# Designing a nanobody against a Bacteroidota tetratricopeptide repeat protein

The target is a tetratricopeptide repeat protein from Bacteroidota, or possibly one domain of it.

Target sequence: MTVEEFLNTLQLEHPPDHFPPLLRALWYEKKGDWNTAHRLVQTIHTPRACRIHAYLHRRNGDNENAAYWYQKARQPYPSVDPEKEWEILLAKLL

Starting nanobody, numbered sequentially along the chain: QVQLVESGGGLVQAGGSLRLSCVVSGSISGNYIMGWYRQAPGKQRELVAAIVSESFIYYVDSVKGRFTISKDNAKKTVYLQMNSLKPEDTADYFCNLMLFGRRSESVWGQGTQVTVSS

Predicted structure:
Amino acid sequence: MTVEEFLNTLQLEHPPDHFPPLLRALWYEKKGDWNTAHRLVQTIHTPRACRIHAYLHRRNGDNENAAYWYQKARQPYPSVDPEKEWEILLAKLL
Amino acid sequence: QVQLVESGGGLVQAGGSLRLSCVVSGSISGNYIMGWYRQAPGKQRELVAAIVSESFIYYVDSVKGRFTISKDNAKKTVYLQMNSLKPEDTADYFCNLMLFGRRSESVWGQGTQVTVSS
Repeated sequence: MTVEEFLNTLQLEHPPDHFPPLLRALWYEKKGDWNTAHRLVQTIHTPRACRIHAYLHRRNGDNENAAYWYQKARQPYPSVDPEKEWEILLAKLL
Repeated sequence: QVQLVESGGGLVQAGGSLRLSCVVSGSISGNYIMGWYRQAPGKQRELVAAIVSESFIYYVDSVKGRFTISKDNAKKTVYLQMNSLKPEDTADYFCNLMLFGRRSESVWGQGTQVTVSS
């Protein structure tokens, strides 16, 4: 799916049914629903899921939990701002 | 309550330039995305450009390098600078505001027509 197609889905009240869990989590976080995004990732322990989980804690200002999950993802704590990190994560999932 | 008013459309020769403006009236709070869409006759509305965040600006491939989206927070205005215009850019252009939060809301302007003649 293209970036345009994804951005158009933000006009909807709910993400398309075919979205995988990690893409749905980024979708919900962008819409302002942190709790739903967190629920979608918290039981998935792949490196990519852990990276998104870390990102969510970073957005919430919980830097200690963010650091823990970045370590689990085998990623350094990002130097880019969170808005750029969201874009990078989205590009990996599209 | 929130309203968007576009201006700056018109008739222009191919290769020319136009600058569209979208003035936001009313109060905006929270997370939002502003962008420009266009709709040519008989076609679906397409996203042209969006300010997703200060560090993430989207452009459709057909306008990359020719169009620039920007905003002026003091004037509550979003701009679309359109350079090197082509006949295929002919469309009705719409400003959009996507508000996010407990209930998402999408606000549209009335549109401004851009016609590019060869």

All structures and binding effects described here are computed predictions, not experimental findings.

## V52A

The starting design is our first lead. Its Val52, in CDR2, rests against the target's Leu7 and Trp86, and its backbone hydrogen-bonds to the target's Lys30. What happens to predicted binding if we go with V52A?

Result: It gets much weaker. The model can no longer place the nanobody reliably. Alanine lacks valine's branching methyl groups, so it probably leaves a gap against this hydrophobic patch.

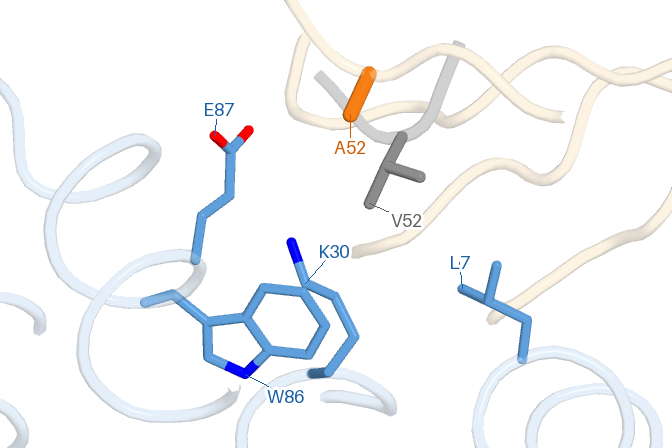
V52A beside the target's Leu7, Lys30, Trp86 and Glu87, with the old side chain gray, the new one orange and target residues blue. Each close-up shows one of several predicted models, with close polar atoms joined by dashes; only those that persist from model to model count as bonds in the text.

## G30R and Y58V

The binder's Gly30, in CDR1, has no lasting contact with the target. Its Tyr58, in CDR2, lies against the target's Val3, Glu4 and Leu7 and hydrogen-bonds to Glu4. Is the G30R/Y58V variant predicted to bind more strongly than the current lead?

Result: Yes, and it becomes the current lead, with both mutations carried forward. Val58 keeps the same neighbors without the hydrogen bond, while Arg30 finds no consistent partner.

Other contacts rearrange. The binder's Tyr37 settles against the target's Gln11, its Leu47 backbone bonds to the target's Asn8, and its Ser55 bonds to the target's Lys84. The binder's Asn31 and Ile33 leave the target's Lys30, and its Glu46 no longer sits near the like-charged target Glu4. A compact valine may let the nanobody seat better, but neither mutation can take the credit alone.

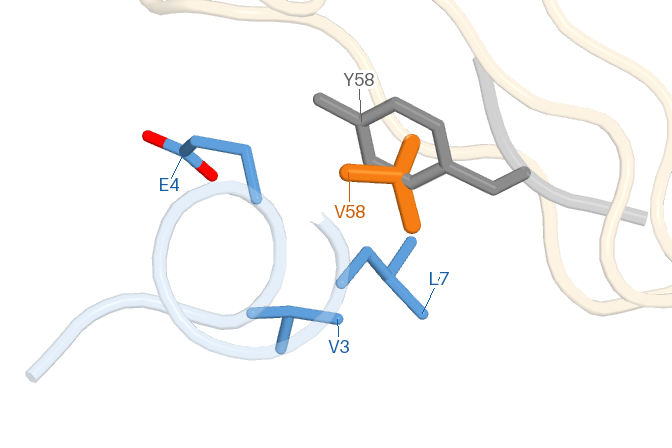
Y58V with the target's Val3, Glu4 and Leu7.

## V58Y and M98K

The binder's Val58 touches the target's Val3, Glu4 and Leu7, while Met98, in CDR3, lies against the target's Leu10 and Gln11. Are V58Y and M98K together tolerated without loss of predicted affinity?

Result: No, much of it is lost, and no dependable complex emerges. Lysine would put a charge against a leucine, which is plausibly costly. However, the return of tyrosine may also contribute.

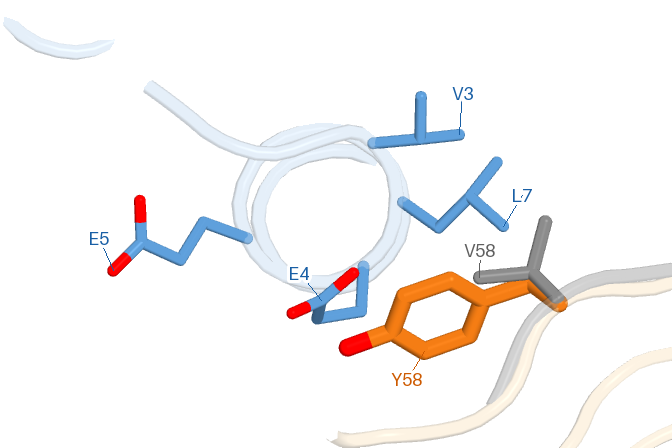
V58Y laid onto the earlier design's pose, near the target's Val3, Glu4, Glu5 and Leu7.

## F56Y

In the current lead, Phe56 of CDR2 sits against the target's Val3 and Glu87. What does the model expect for binding if we go with F56Y?

Result: Binding gets far weaker, and the nanobody's placement becomes uncertain. Tyrosine adds only a hydroxyl, but that group needs room and a polar partner. The ring may fit less well beside the target's Val3 as a result.

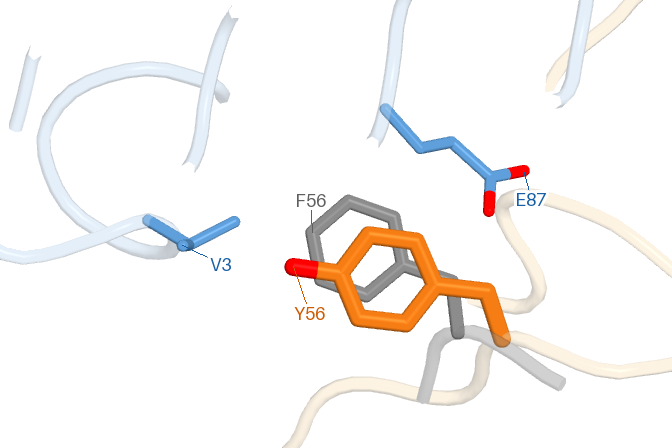
F56Y with the target's Val3 and Glu87.

## S53R and Y59K

The binder's Ser53, in CDR2, hydrogen-bonds to the target's Glu87, and its Tyr59 only grazes the target's Glu4. Is the S53R/Y59K variant a stronger predicted binder than the current lead?

Result: No, it is much weaker, with no clear binding arrangement. Positive charges near glutamates look attractive, but arginine may be too long for a spot where serine already reaches its partner. Losing the tyrosine could matter too.

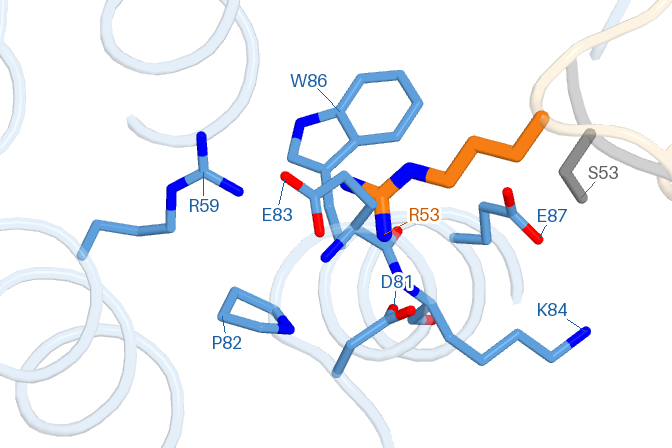
S53R laid onto the earlier design's pose, among target residues including Arg59, Glu83, Lys84, Trp86 and Glu87.

## S55T

The binder's Ser55, in CDR2, hydrogen-bonds to the target's Lys84. Is S55T tolerated without loss of predicted affinity?

Result: Yes, affinity is roughly unchanged, and the current lead keeps its serine. Thr55 makes only glancing contact with the target's Lys84. This suggests that the hydrogen bond is dispensable, at least when the replacement is small and polar.

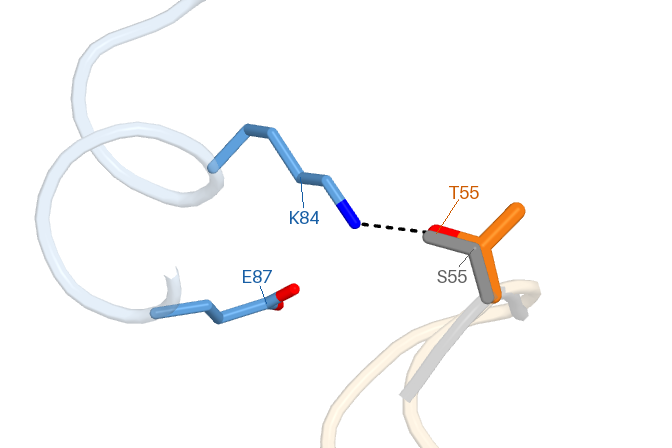
S55T with the target's Lys84 and Glu87.

## N31I

In the current lead, Asn31 of CDR1 hydrogen-bonds to the target's Glu83. What happens to modelled binding with N31I?

Result: It weakens sharply, and the model cannot settle on a complex. Isoleucine's side chain cannot hydrogen-bond, so it probably leaves the target's carboxylate facing a nonpolar surface.

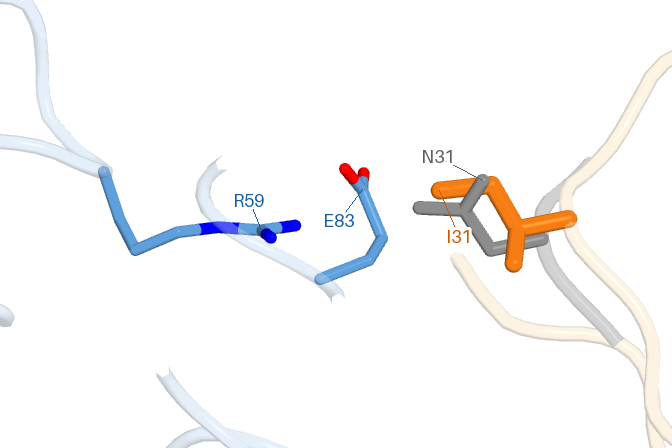
N31I laid onto the earlier design's pose, near the target's Arg59 and Glu83.

## S55R

We return to the binder's Ser55 and its hydrogen bond with the target's Lys84. Is the S55R variant expected to bind more strongly than the current lead?

Result: No, far more weakly, and its position on the target is unresolved. Threonine gave up the same bond harmlessly, so the likelier problem is arginine's bulk or its positive charge beside a lysine.

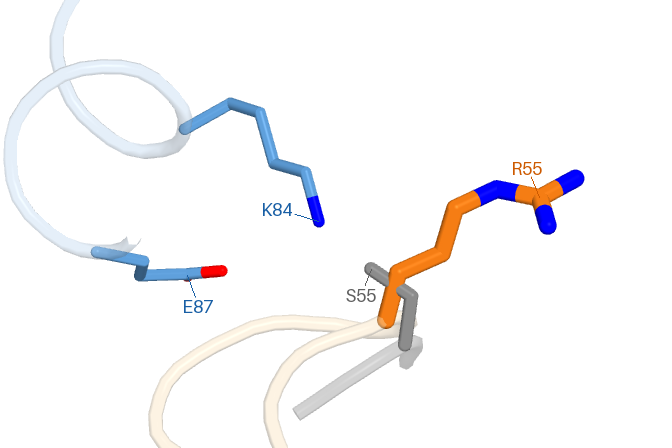
S55R with the target's Lys84 and Glu87.

## G101R

The binder's Gly101, in CDR3, brushes the target's Lys31 and Gly32. Is G101R tolerated without loss of computed affinity?

Result: No, affinity is lost. Arg101 just skims the target's Gly32, and the neighboring binder residue Phe100 loses contact with the target's Leu10. Glycine allows backbone shapes that other residues resist, so it may help the loop position that ring.

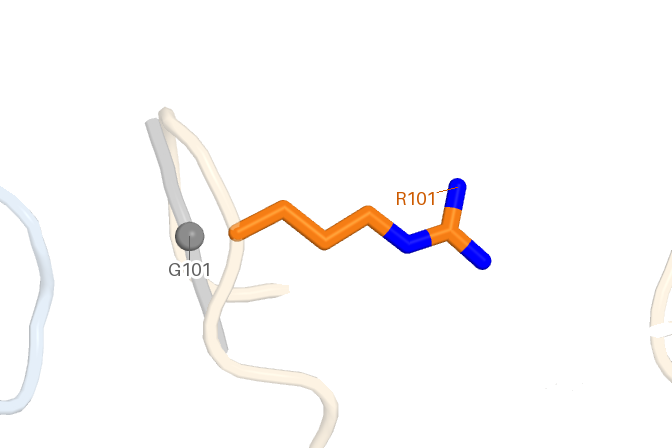
G101R, with no target residue close enough to be drawn.

## S104R

The binder's Ser104, also in CDR3, rests against the target's Lys31. What happens to predicted binding if we choose S104R?

Result: It gets much weaker, and the model finds no convincing fit. Arginine may crowd the site, and it brings a positive charge toward the target's Lys30 and Lys31.

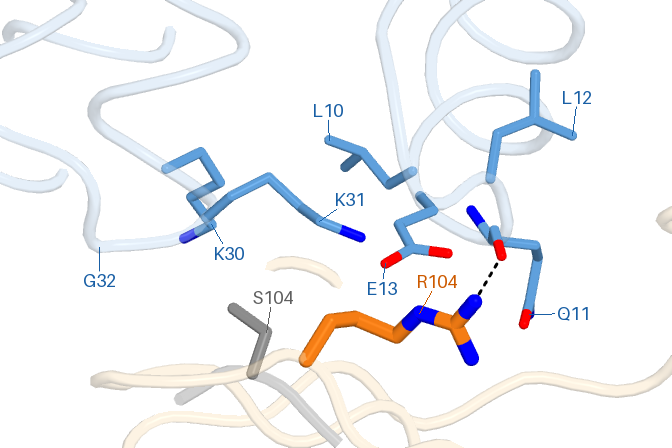
S104R among target residues including Leu10, Gln11, Lys30, Lys31 and Gly32.

## V52I and V58Y

The binder's Val52 now contacts the target's Leu7 and Glu87, and its Val58 contacts the target's Val3, Glu4 and Leu7. Is the V52I/V58Y variant a stronger predicted binder than the current lead?

Result: No, it is far weaker. Ile52 retains only the target's Leu7, while Tyr58 gains a hydrogen bond to the target's Glu4 but leaves Leu7. The binder's Tyr37 stops nestling against the target's Gln11, and its Leu47 loses the backbone bond to the target's Asn8.

Some changes look favorable: the binder's Ile33 meets the target's Lys30, its Ser55 bonds to the target's Glu87, and its Asp61 moves away from the like-charged target Glu4. Enlarging both valines may nevertheless push the nanobody out of its best fit, though we cannot tell which matters more.

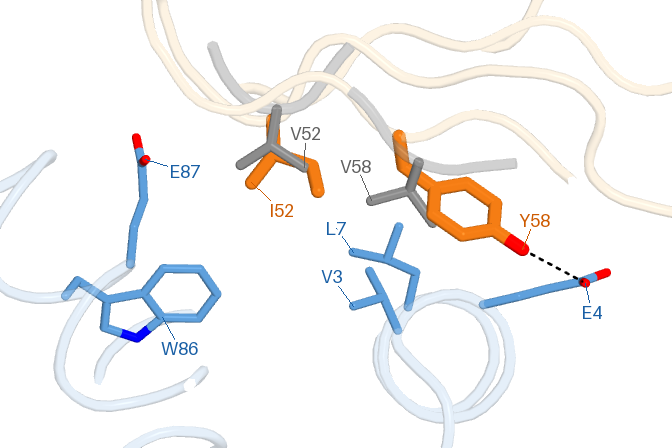
V52I and V58Y with the target's Val3, Glu4, Leu7, Trp86 and Glu87.

## S104T

The current lead still has Ser104 against the target's Lys31. Is S104T tolerated without loss of predicted affinity?

Result: No, affinity falls. Thr104 keeps the contact and even adds a hydrogen bond to the backbone of the target's Lys31, so the contacts do not explain the loss. Taken with the arginine variant, this hints that the position has little spare room.

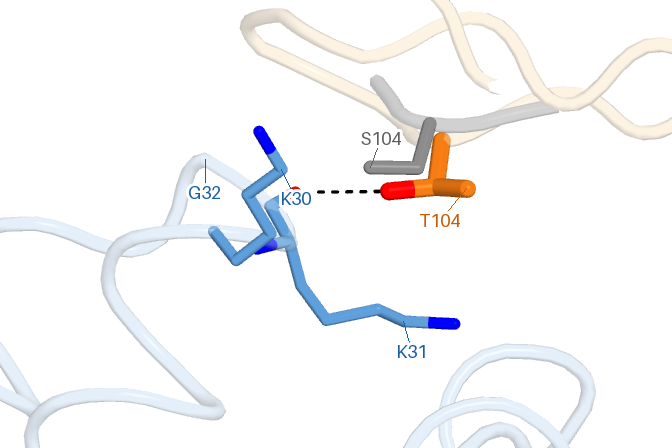
S104T with the target's Lys30, Lys31 and Gly32.

## S53P

The binder's Ser53 supplies a hydrogen bond to the target's Glu87. What does the model predict for binding if we go with S53P?

Result: Binding gets far weaker, with no reliable docking position. Proline has neither a hydroxyl nor a backbone NH to offer the glutamate, and its ring may also distort CDR2.

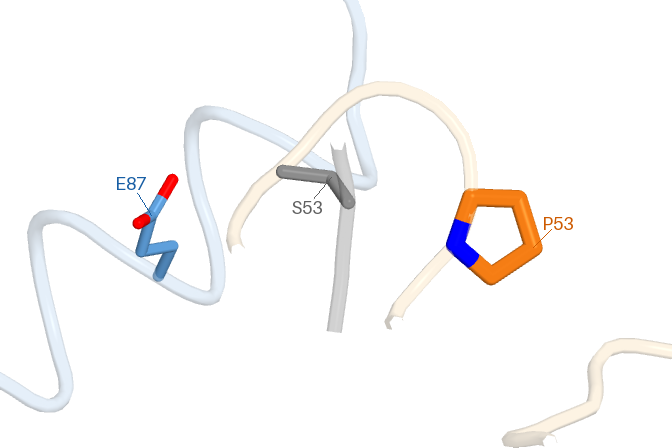
S53P with the target's Glu87.

## N31L

The binder's Asn31 hydrogen-bonds to the target's Glu83, and leucine is a nonpolar residue of similar size. Is the N31L variant predicted to bind more strongly than the current lead?

Result: No, much more weakly, and the complex is again poorly defined. Leucine and isoleucine differ in shape but fare alike, which points to the missing polar amide as the likely cause.

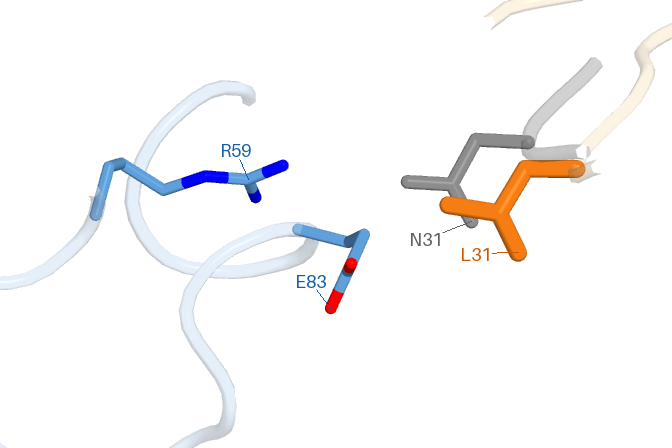
N31L laid onto the earlier design's pose, near the target's Arg59 and Glu83.

## S106T

The binder's Ser106, in CDR3, hydrogen-bonds to the target's Gln11. Is S106T tolerated without loss of modelled affinity?

Result: No, affinity drops. Thr106 hardly reaches the target's Gln11, and the binder's Leu47 loses its backbone bond to the target's Asn8. Threonine still has a hydroxyl, but its extra methyl probably keeps that group from lining up.

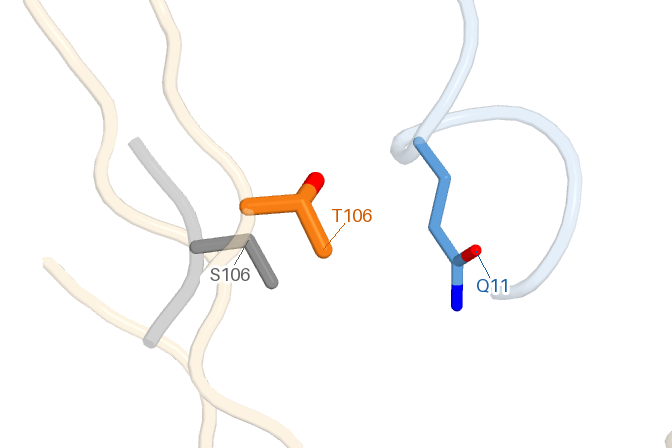
S106T with the target's Gln11.

## S53G

Consider again the binder's Ser53, hydrogen-bonded to the target's Glu87. What happens to predicted binding with S53G?

Result: It weakens greatly, and the model cannot place the nanobody with any certainty. Glycine adds no bulk, so crowding cannot explain every loss at this position. All the replacements tried remove the serine hydroxyl, which suggests that its bond matters, although glycine may also loosen the loop.

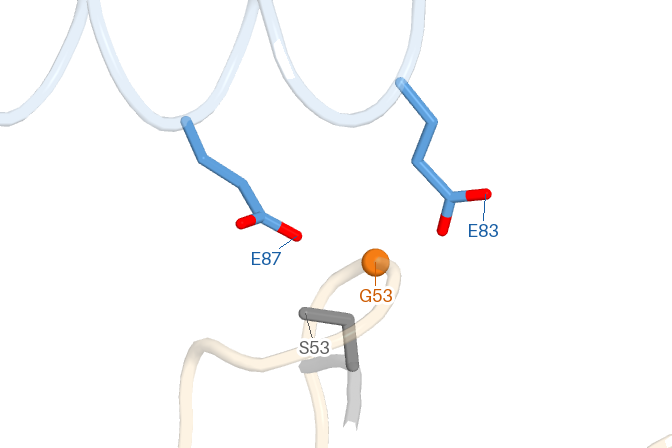
S53G with the target's Glu83 and Glu87.

## E105R

The binder's Glu105, in CDR3, makes no persistent contact with the target. Is the E105R variant a stronger predicted binder than the current lead?

Result: Yes, stronger, and E105R is carried forward in the new lead. Arg105 has no regular target partner either. Elsewhere, the binder's Asn31 gains a hydrogen bond to the target's Lys30, while its Leu47 loses the backbone bond to the target's Asn8. The charge reversal may act indirectly, through loop shape or longer-range electrostatics, but the contacts give no clear explanation.

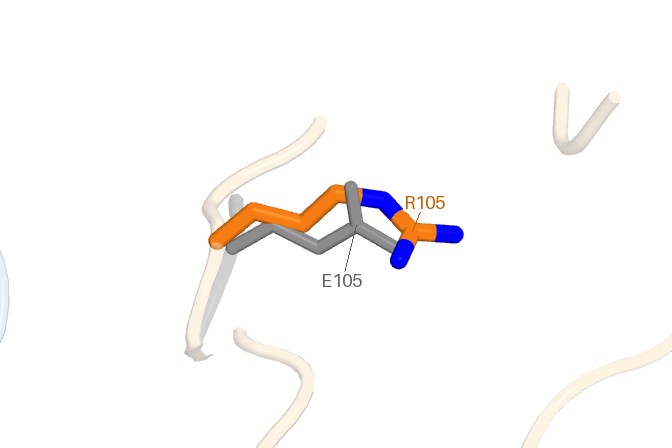
E105R, with no target residue near enough to be drawn.

## Y32N

The binder's Tyr32, in CDR1, also lacks a lasting target contact. Is Y32N tolerated without loss of predicted affinity?

Result: Yes, and affinity even improves, so this variant becomes the current lead. Asn32 does not engage the target, and the contacts do not account for the gain. A smaller residue might help CDR1 present the adjacent Asn31.

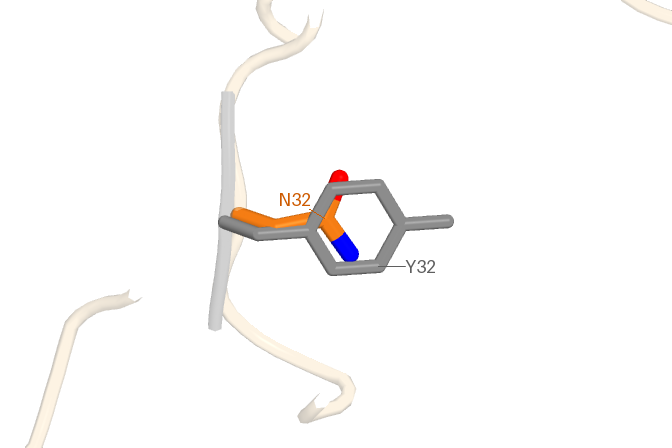
Y32N, with no target residue close enough to appear.

## F56Y and S104H

The binder's Phe56 lies against the target's Val3 and Glu87. Its Ser104 touches the target's Lys31 and now hydrogen-bonds to that residue's backbone. What happens to predicted binding if we combine F56Y and S104H?

Result: It gets weaker, and the current lead stands. Tyr56 keeps the target's Glu87 but loses Val3, and the binder's Ser55 loses its bond to the target's Lys84. His104 still touches and hydrogen-bonds to the target's Lys31. Tyr56 and larger residues at position 104 each fared poorly in an earlier lead, so either mutation could be responsible.

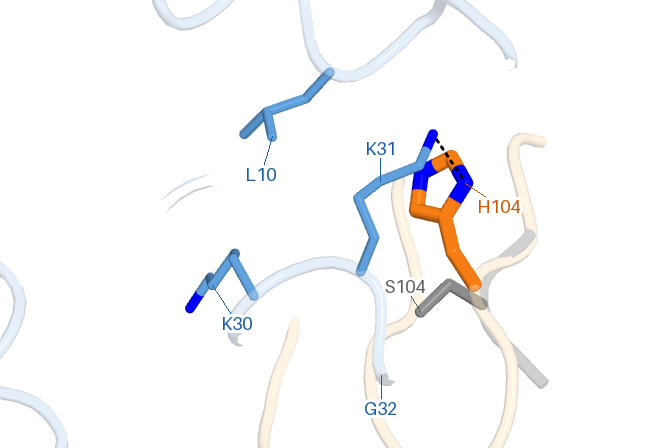
S104H with the target's Leu10, Lys30, Lys31 and Gly32.

## The overall best design

The best design carries G30R, Y32N, Y58V and E105R. It is predicted to bind far better than the starting nanobody, and the model is confident in its interface. In this complex the binder's Arg30 forms a salt bridge with the target's Glu83, a pairing not seen consistently when the mutation first appeared.

Final sequence: QVQLVESGGGLVQAGGSLRLSCVVSGSISRNNIMGWYRQAPGKQRELVAAIVSESFIVYVDSVKGRFTISKDNAKKTVYLQMNSLKPEDTADYFCNLMLFGRRSRSVWGQGTQVTVSS

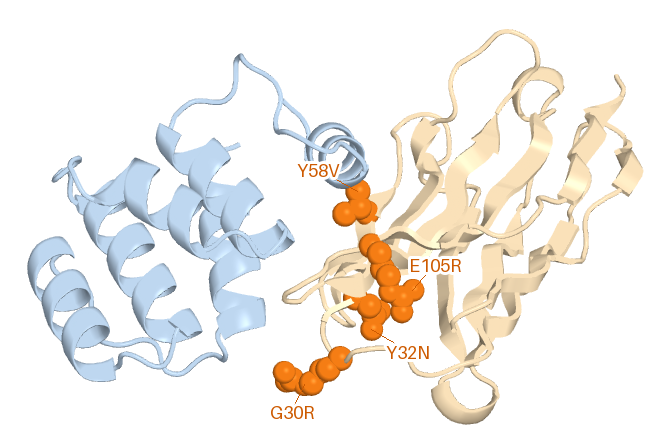
The whole final complex, with the target pale blue, the binder pale orange and the side chains that differ from the start as orange spheres.

## What this target wants from a binder

The predictions favor closely fitted nonpolar side chains over the target's helical surface at Val3, Leu7 and Leu10. The binder's Val52, Phe56 and Val58, with framework Leu47, cover the Val3 and Leu7 patch, while its Met98 and Phe100 meet Leu10. Shrinking Val52 or adding a hydroxyl to Phe56 is disfavored. Valine also looks preferable to tyrosine at binder position 58, although that exchange is never tested alone.

Around this patch, the predictions favor small polar residues. The binder's Ser53 bonds to the target's Glu87, its Asn31 to the target's Lys30, and its Ser104 to the backbone of the target's Lys31. The target's Gln11 is held by the binder's Tyr37, Asn96 and Ser106. Binder position 55 accepts serine or threonine, whereas positions 104 and 106 prefer serine, and position 101 does better with glycine than arginine.

The changes to avoid are nonpolar residues at binder position 31, loss of the hydroxyl at 53, and arginine at 55 or 104, where it would face the target's lysines. The model does favor Asn32 and Arg105 in the binder, so loop positions outside the contact surface are worth exploring once the close contacts fit.